# Tuning a Minibinder Against Enoyl-CoA Hydratase

An arginine juts from a helix of the target, an enoyl-CoA hydratase from Pseudomonadota, offering a charged tip for salt bridges and a long stem for packing. A 63-residue minibinder lays two helices across the surrounding site.

Target: MSNLRDAVGLCLRYGRPDSQYQTEFEPATGAVWTYFNQKGVACYSPGLLKAMCAHDERLIANGGRIEIEGEMREVNYYVTASRTPGVFNLGGDLSLFMLLIKSRERDALAHYAKLCIDVQYPRSQSFFSPMLTSIALVQGDALGGGFECALASDLIVAEESAQLGFPEILFNLFPGMGAYSLLSRRIGMRAAEDLILSGKILQACKLHEMGIVDVLAPNGLGEATVREWIAANAKRRNGMQAAFRARRLVQPVTREELDGIVELWVDAAMRLGERELKMMSRLARAQARRMEHEHAASGAEPVQSELAPMTESLAAVM

Starting binder: MSSSSSSSSRRVKKIAKLVFEVYEEEVEDVFDDDDSEYAEWIVQFWLARFLTILPDILELIGL

Predicted complex (target, then binder):
Amino acid sequence: MSNLRDAVGLCLRYGRPDSQYQTEFEPATGAVWTYFNQKGVACYSPGLLKAMCAHDERLIANGGRIEIEGEMREVNYYVTASRTPGVFNLGGDLSLFMLLIKSRERDALAHYAKLCIDVQYPRSQSFFSPMLTSIALVQGDALGGGFECALASDLIVAEESAQLGFPEILFNLFPGMGAYSLLSRRIGMRAAEDLILSGKILQACKLHEMGIVDVLAPNGLGEATVREWIAANAKRRNGMQAAFRARRLVQPVTREELDGIVELWVDAAMRLGERELKMMSRLARAQARRMEHEHAASGAEPVQSELAPMTESLAAVM
Amino acid sequence: MSSSSSSSSRRVKKIAKLVFEVYEEEVEDVFDDDDSEYAEWIVQFWLARFLTILPDILELIGL
């Protein structure tokens, strides 16, 4: 009975309220809840990447602790989700890519890609904390870099109808910020490459059957499912965190591997031609238009019936 | 330093010019479809995007 107040909303917000990366701490579980909170397209803008890096660097520098209201708090769970209805994260900043590629700004594009790895690599290492489990809560579309972020987590919890995939091959690119490294270690190289090169977008239930999504949640119950999982596994936290560290020793993902693949990605991106750049622009516009409708409806239940899913938008620009 | 600074300023102007080129191409593409409301939306999209993306571009190129 006393736990109802703890479960209902004893979260301590910290960081800036209008940040693209909102953060809260739940004392009852030792969980940080982080939320993508982009103002426009729900993608990895440079501003979002920097906000994530700044937060995560403080966590790492403090040995897996976060200062909240003048008090250092141990972080035992790091949950990442989104404030955008129907979207976890749509991936790379396509309008930025198009402008940098058209302007031949290879070094700027490489700098952006490095920021992506600065986010991904520590996440793939549970932020170097032996006391922390990272959880991706995927309640909506997780495409390209969005899927890669989820794959960097120790645990992926997804709502049944969420859609995940790597559309990059459809505009003659590939997912360069962890897909090969992280997915292949979960399901093997052949299955990972088949998914990456197909451009297929799959529902979370199918990805659960494939061994990629760890926990399915009923639609609308993602946060509750994460809290139930944490409660159910509280007595085994030490053992599970040790096991996840052992997993990383058996199949290590190094910064060097991620950096090497990003270099291939930058080179491939710089070779895109006008046809691919027009496809990229049409997708960026479709993403922005969808986000305008989602944000306009955010005060009520999300309204998705009038807009095509992102997967249909990708097919249309092909 | 002086050479580096001059080069960076020219790169920013090049990118700004390309934003207008992208806008022109995309308006032309939609104008062929005869959807003037969508064409106006595209103009607003790229103008707003330019204003928000420029600080990011400056930081990425080292300014």

All structures here are computed rather than measured, so read every effect on binding as a prediction. Mutations are always in the binder, and each round builds on the running best.

## Round 1

Binder Ile42 rests against target Arg285, while binder Ile61 only grazes target Glu105 and Ala108. What does I42F + I61A do?

The variant is predicted to bind better and becomes the running best. The binder shifts, Phe42 meets target Ala288, and position 61 remains peripheral. The ring may fill the space beside the small alanine, though neither mutation is tested alone.

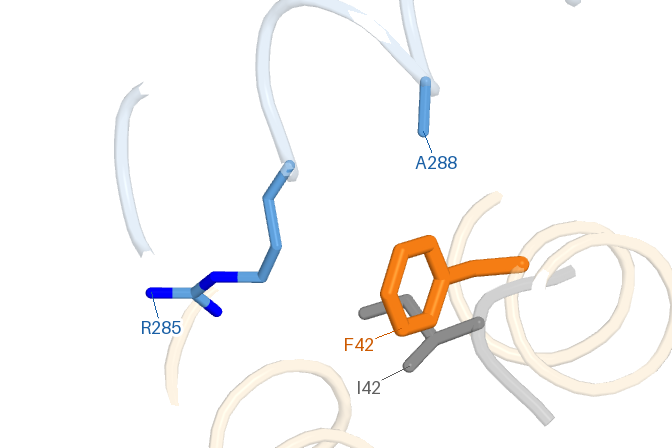
I42F near target Arg285 and Ala288, with the old binder overlaid on the new pose (old side chain gray, new orange, target residues blue). Here and below, any dashes link polar atoms that lie close in one sampled model; the text follows the consensus of the predictions, so the two can differ.

## Round 2

In the binder's loop, Asp34 forms salt bridges with target Arg285 and Arg289; on its second helix, Tyr38 touches target Arg289 and Glu292. How does D34Y + Y38E fare?

It is superior by the score and is kept. In a shifted pose, binder Tyr34 lies against target Arg285, and binder Glu38 pairs with target Arg289. Exchanging the ring and the acid may suit these arginines better.

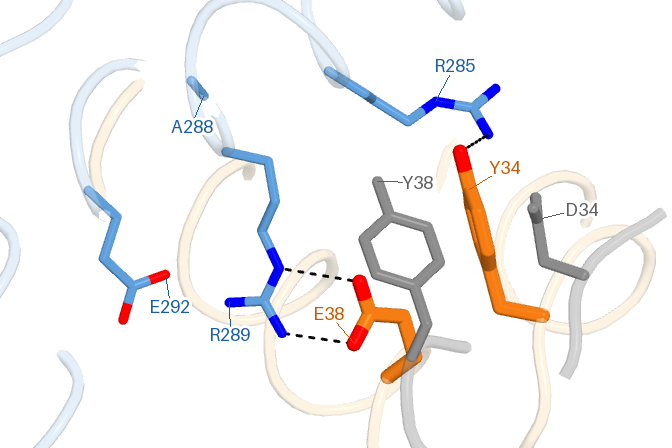
D34Y + Y38E beside target Arg285, Ala288, Arg289 and Glu292.

## Round 3

Binder Ile15 touches target Glu105. Binder Leu60 nestles among target Leu96, Ala108, His111 and Tyr112, its backbone hydrogen-bonded to the histidine. What follows from I15A + L60A?

Predicted binding is far worse, and the pair is dropped. No reliable pose emerges. Emptying the largely hydrophobic pocket is a plausible cause, although trimming position 15 may contribute.

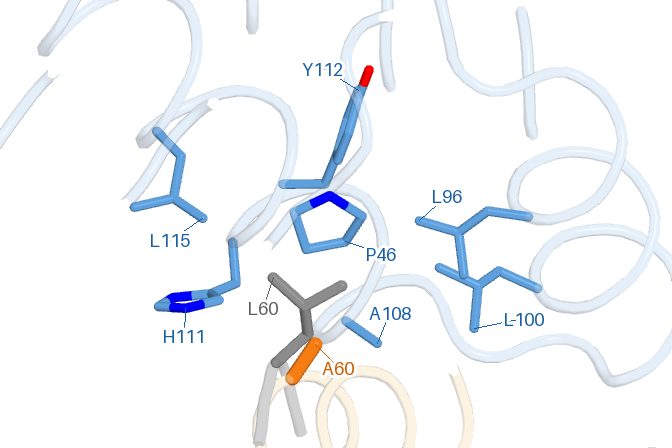
L60A amid target Leu96, Ala108, His111 and Tyr112.

## Round 4

Binder Arg11 makes a salt bridge with target Glu105, and binder Phe42 now leans on target Arg285 and Arg289. How does R11E + F42L compare?

It is far inferior by the score and is discarded. The binder cannot be placed with confidence. Acid facing acid probably repels, and leucine may cover the arginines less well than a ring.

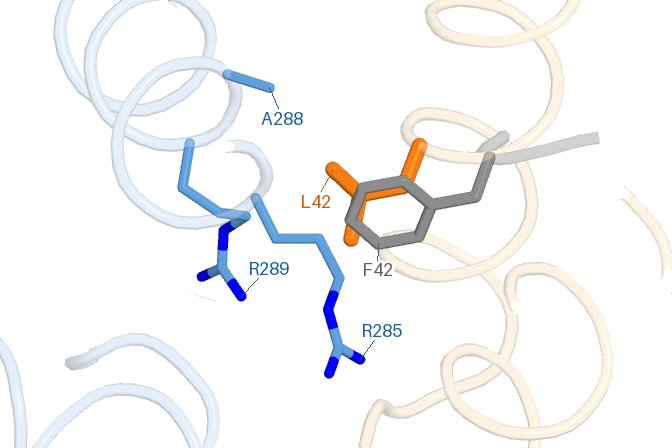
F42L near target Arg285, Ala288 and Arg289.

## Round 5

On the first helix, binder Glu26 touches target Met98, pairs with Lys102 and Arg285, and hydrogen-bonds to Ser281. Binder Glu59 pairs with target Lys50. What comes of E26T + E59R?

This design is predicted to bind worse, so the running best stands. Binder Thr26 finds no lasting partner, and binder Arg59 puts positive charge near target Lys50. Lost charge pairing likely explains the decline.

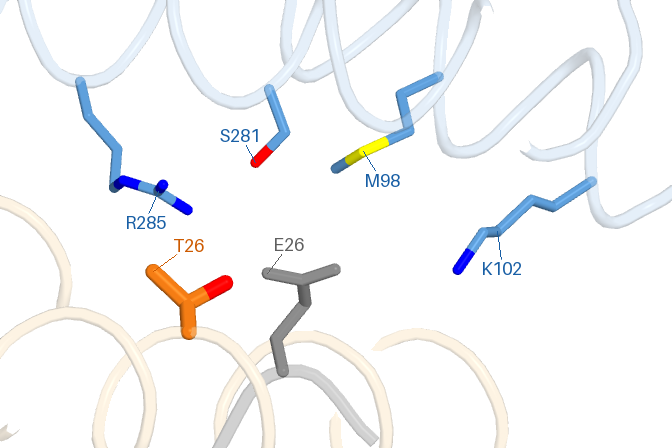
E26T with target Met98, Lys102, Ser281 and Arg285.

## Round 6

Binder Trp41 covers target Ala288, Arg289 and Glu292, hydrogen-bonding to the last. Binder Arg49 pairs with target Asp93 and hydrogen-bonds to Ser95. Where does W41S + R49H lead?

The result is superior by the score and is carried forward. Binder Ser41 and His49 retain the hydrogen bonds to target Glu292 and Ser95, respectively, while binder Phe42 regains target Ala288. Smaller side chains may let the helix settle closer, but their separate effects are unknown.

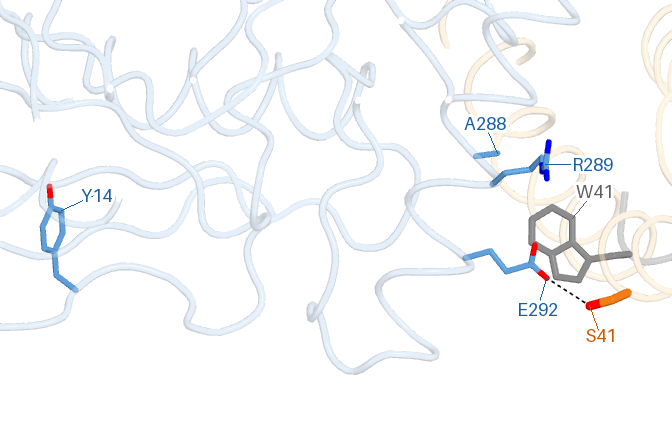
W41S beside target Tyr14, Ala288, Arg289 and Glu292.

## Round 7

Binder Trp46 lies against target Ala284, Arg285 and Ala288, and binder Ile53 against target Ser95, Leu96 and Leu99. What is the effect of W46R + I53V?

Predicted binding is essentially unchanged, and the running best stays. Binder Arg46 hydrogen-bonds to target Ser95, while binder Val53 reaches only target Leu96. New contacts may roughly offset the lost packing.

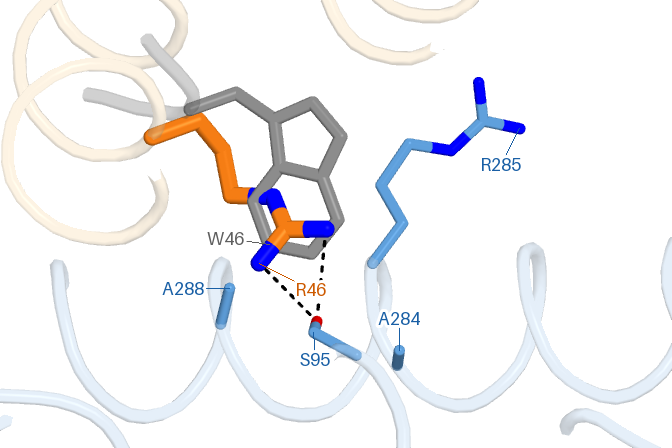
W46R near target Ser95, Ala284, Arg285 and Ala288.

## Round 8

Arg10 and Val12, on the binder's first helix, have no persistent contact with the target. Does R10E + V12A matter?

The designs are about level by the score, so neither mutation is kept. The replacements also lack steady contacts, which probably explains the tolerance.

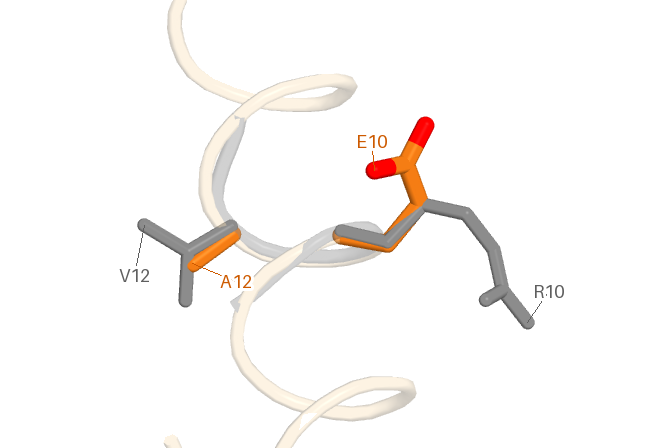
R10E + V12A, with the old binder overlaid on the new pose and no target residue near enough to draw.

## Round 9

Binder Leu18 sits against target Lys102 and Ser103, and binder Glu38 forms a salt bridge with target Arg289. What happens with L18M + E38N?

The pair is predicted to bind far worse and is set aside. Binder Met18 touches only target Ser103, while binder Asn38 contacts target Arg289 through packing and a hydrogen bond. A neutral amide may be a poor substitute for the charge, though the methionine could share the blame.

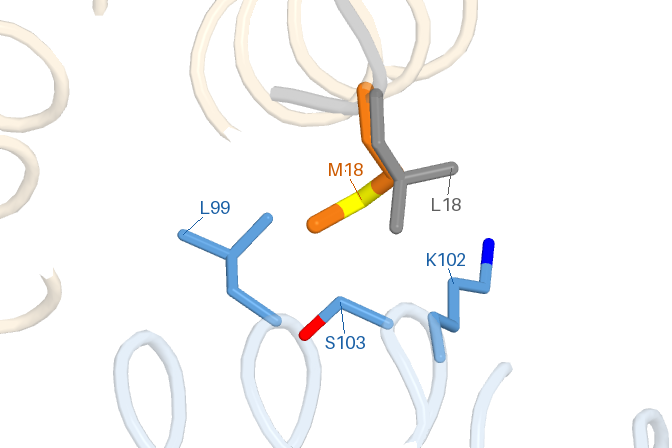
L18M beside target Leu99, Lys102 and Ser103.

## Round 10

Binder Tyr34 now rests on target Arg289, and binder Phe42 spans target Arg285, Ala288 and Arg289. How does Y34W + F42K turn out?

By the score it is far inferior, leaving the running best in place. Neither new residue holds a contact, the pose moves, and salt bridges to both arginines disappear. Lysine is probably unwelcome on this positive patch, and tryptophan may fit poorly too.

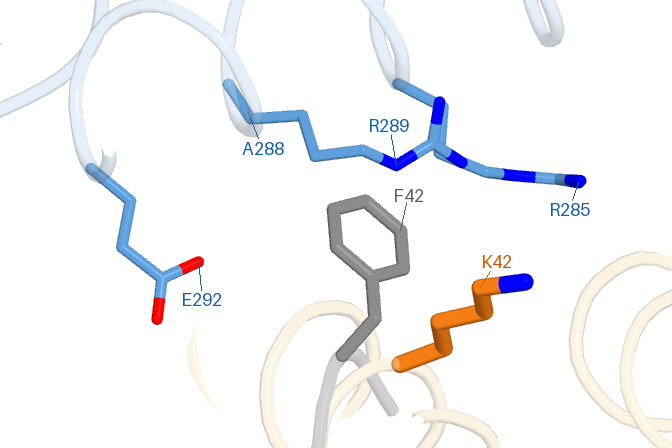
F42K with target Arg285, Ala288, Arg289 and Glu292.

## Round 11

Near the binder's C-terminus, Glu59 pairs with target Lys50, while binder Ala61 just brushes target Glu105 and Ala108. What does E59N + A61Q bring?

It is predicted to bind much worse and is not retained. With no dependable pose, the cause is uncertain: asparagine gives up the charge, and glutamine might crowd the neighboring leucine's pocket.

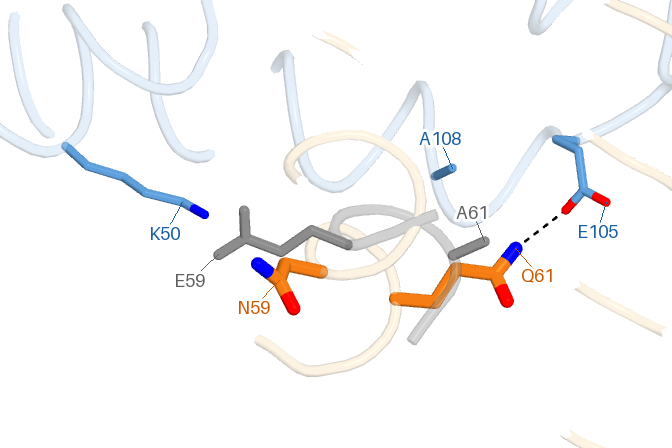
E59N + A61Q near target Lys50, Glu105 and Ala108.

## Round 12

Binder Glu26 hydrogen-bonds to target Ser281 and pairs with Arg285; binder Tyr34 contacts target Arg289. How does E26D + Y34L perform?

The variant proves far inferior by the score and is rejected. Its placement is unresolved. Aspartate may be too short to reach the same partners, and leucine lacks a flat face for the arginine.

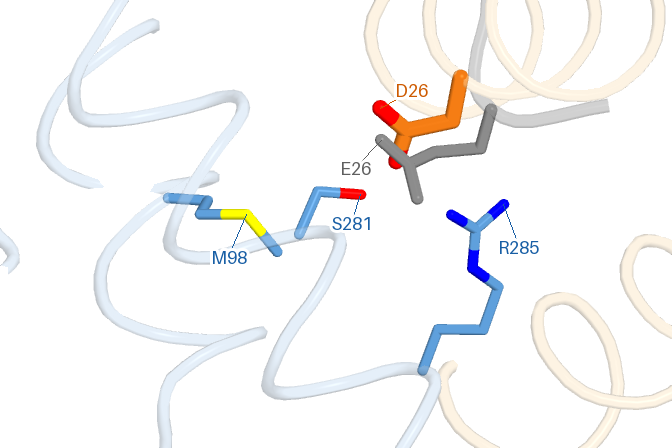
E26D beside target Met98, Ser281 and Arg285.

## Round 13

Binder Phe45 presses on target Ala288, and binder Glu59 pairs with target Lys50. What results from F45I + E59D?

Binding is predicted to be far worse, so the running best holds. Binder Asp59 preserves the salt bridge, while binder Ile45 touches target Glu292 instead of Ala288. That points toward the lost ring as the cause, without isolating it.

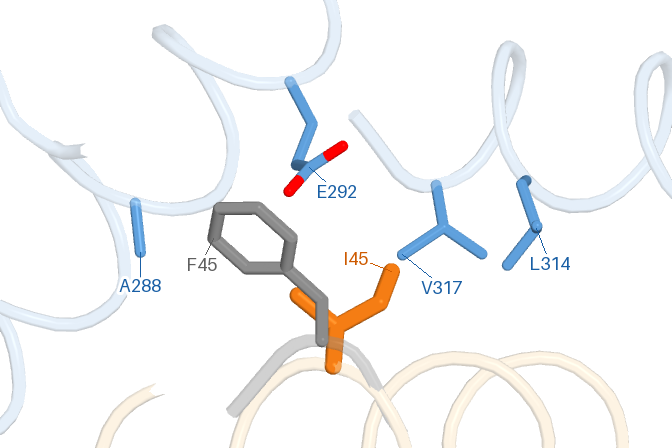
F45I with target Ala288, Glu292, Leu314 and Val317.

## Round 14

Binder Glu38 pairs with target Arg289. Binder Asp56 touches target Pro46 and lies near the like-charged target Asp93. What about E38D + D56F?

This pair is far inferior by the score and is left behind. No trustworthy pose is available to explain why. The shorter acid may miss its arginine, or the ring may be too bulky beside the proline.

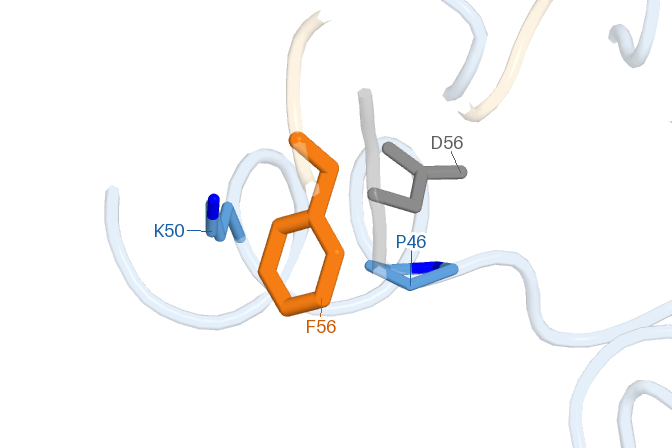
D56F near target Pro46 and Lys50, with the variant overlaid on the earlier pose.

## Round 15

Binder Asp29 forms a salt bridge with target Lys278, and binder Trp46 contacts target Ala284, Arg285 and Ala288. How does D29E + W46R do?

It is predicted to bind better and becomes the running best. Binder Glu29 pairs with target Arg285, whose salt bridge to binder Glu26 is lost, and binder Arg46 hydrogen-bonds to target Ser95. Since W46R + I53V makes little difference, the longer acid may supply the gain, or I53V may mask a benefit of W46R.

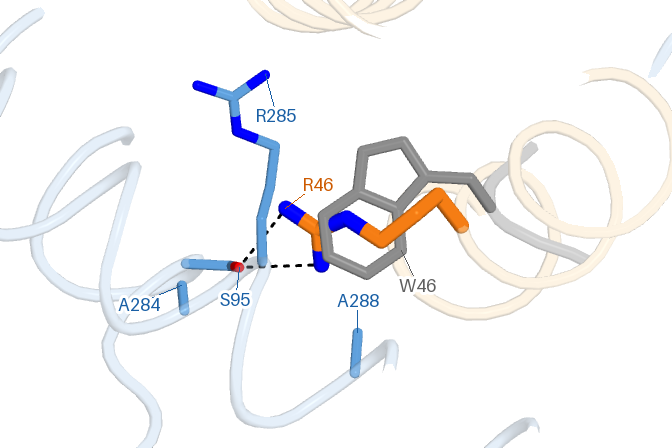
W46R near target Ser95, Ala284, Arg285 and Ala288, with the old binder overlaid on the new pose.

## Round 16

Binder Leu51 fits against target Leu307, Met310 and Leu314, while binder Asp56 touches target Pro46. What does L51A + D56M change?

The design is inferior by the score and is not adopted. Binder Met56 still meets the proline, but binder Ala51 reaches only target Met310. Thinner hydrophobic packing is the likely cost.

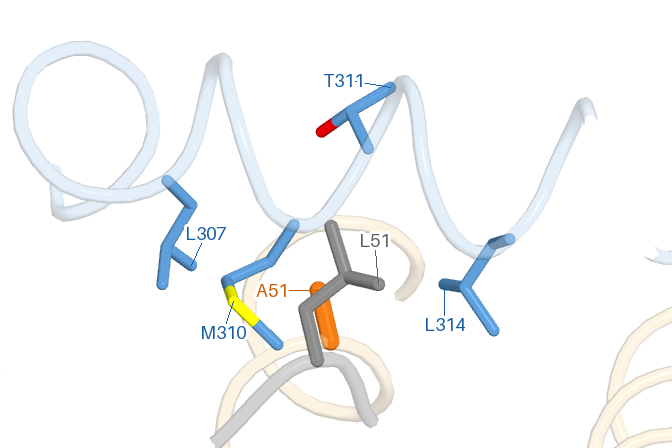
L51A beside target Leu307, Met310, Thr311 and Leu314.

## The final design and what the target wants

The overall best comes from round 15. It carries D29E + D34Y + Y38E + W41S + I42F + W46R + R49H + I61A and is predicted to bind far better than the start.

Final binder: MSSSSSSSSRRVKKIAKLVFEVYEEEVEEVFDDYDSEEAESFVQFRLAHFLTILPDILELAGL

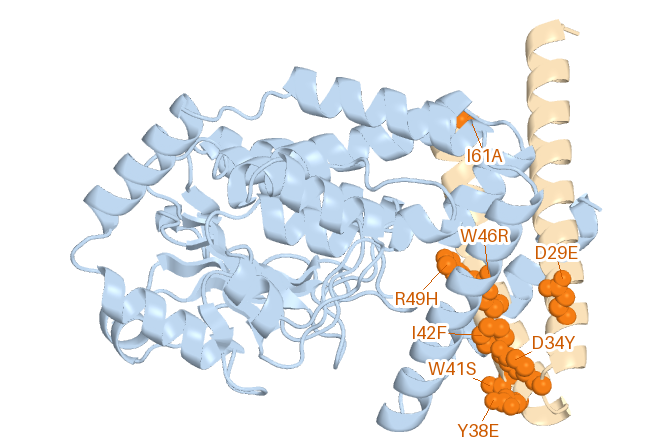
The final complex, with the target pale blue, the binder pale orange and side chains that differ from the start as orange spheres.

Because the mutations come in pairs, preferences at single positions are inferences. Around target Arg285, Ala288 and Arg289, the predictions favor aromatic rings at binder positions 34, 42 and 45, and glutamates at 26, 29 and 38, although of these acids only Glu29 holds a salt bridge in the final model. Polar side chains suit binder positions 41, 46 and 49, which hydrogen-bond to target Glu292, Ser95 and Asp93, respectively.

Elsewhere, the predictions favor substantial hydrophobic side chains: binder Leu60 in the pocket by target Leu96 and Tyr112, and binder Leu51 against target Leu307, Met310 and Leu314. They also favor keeping binder Arg11 opposite target Glu105 and binder Glu59 opposite target Lys50. The changes to avoid are reversing those charges, shortening or neutralizing the glutamates, trimming the leucines to alanine, and replacing the rings with nonaromatic side chains.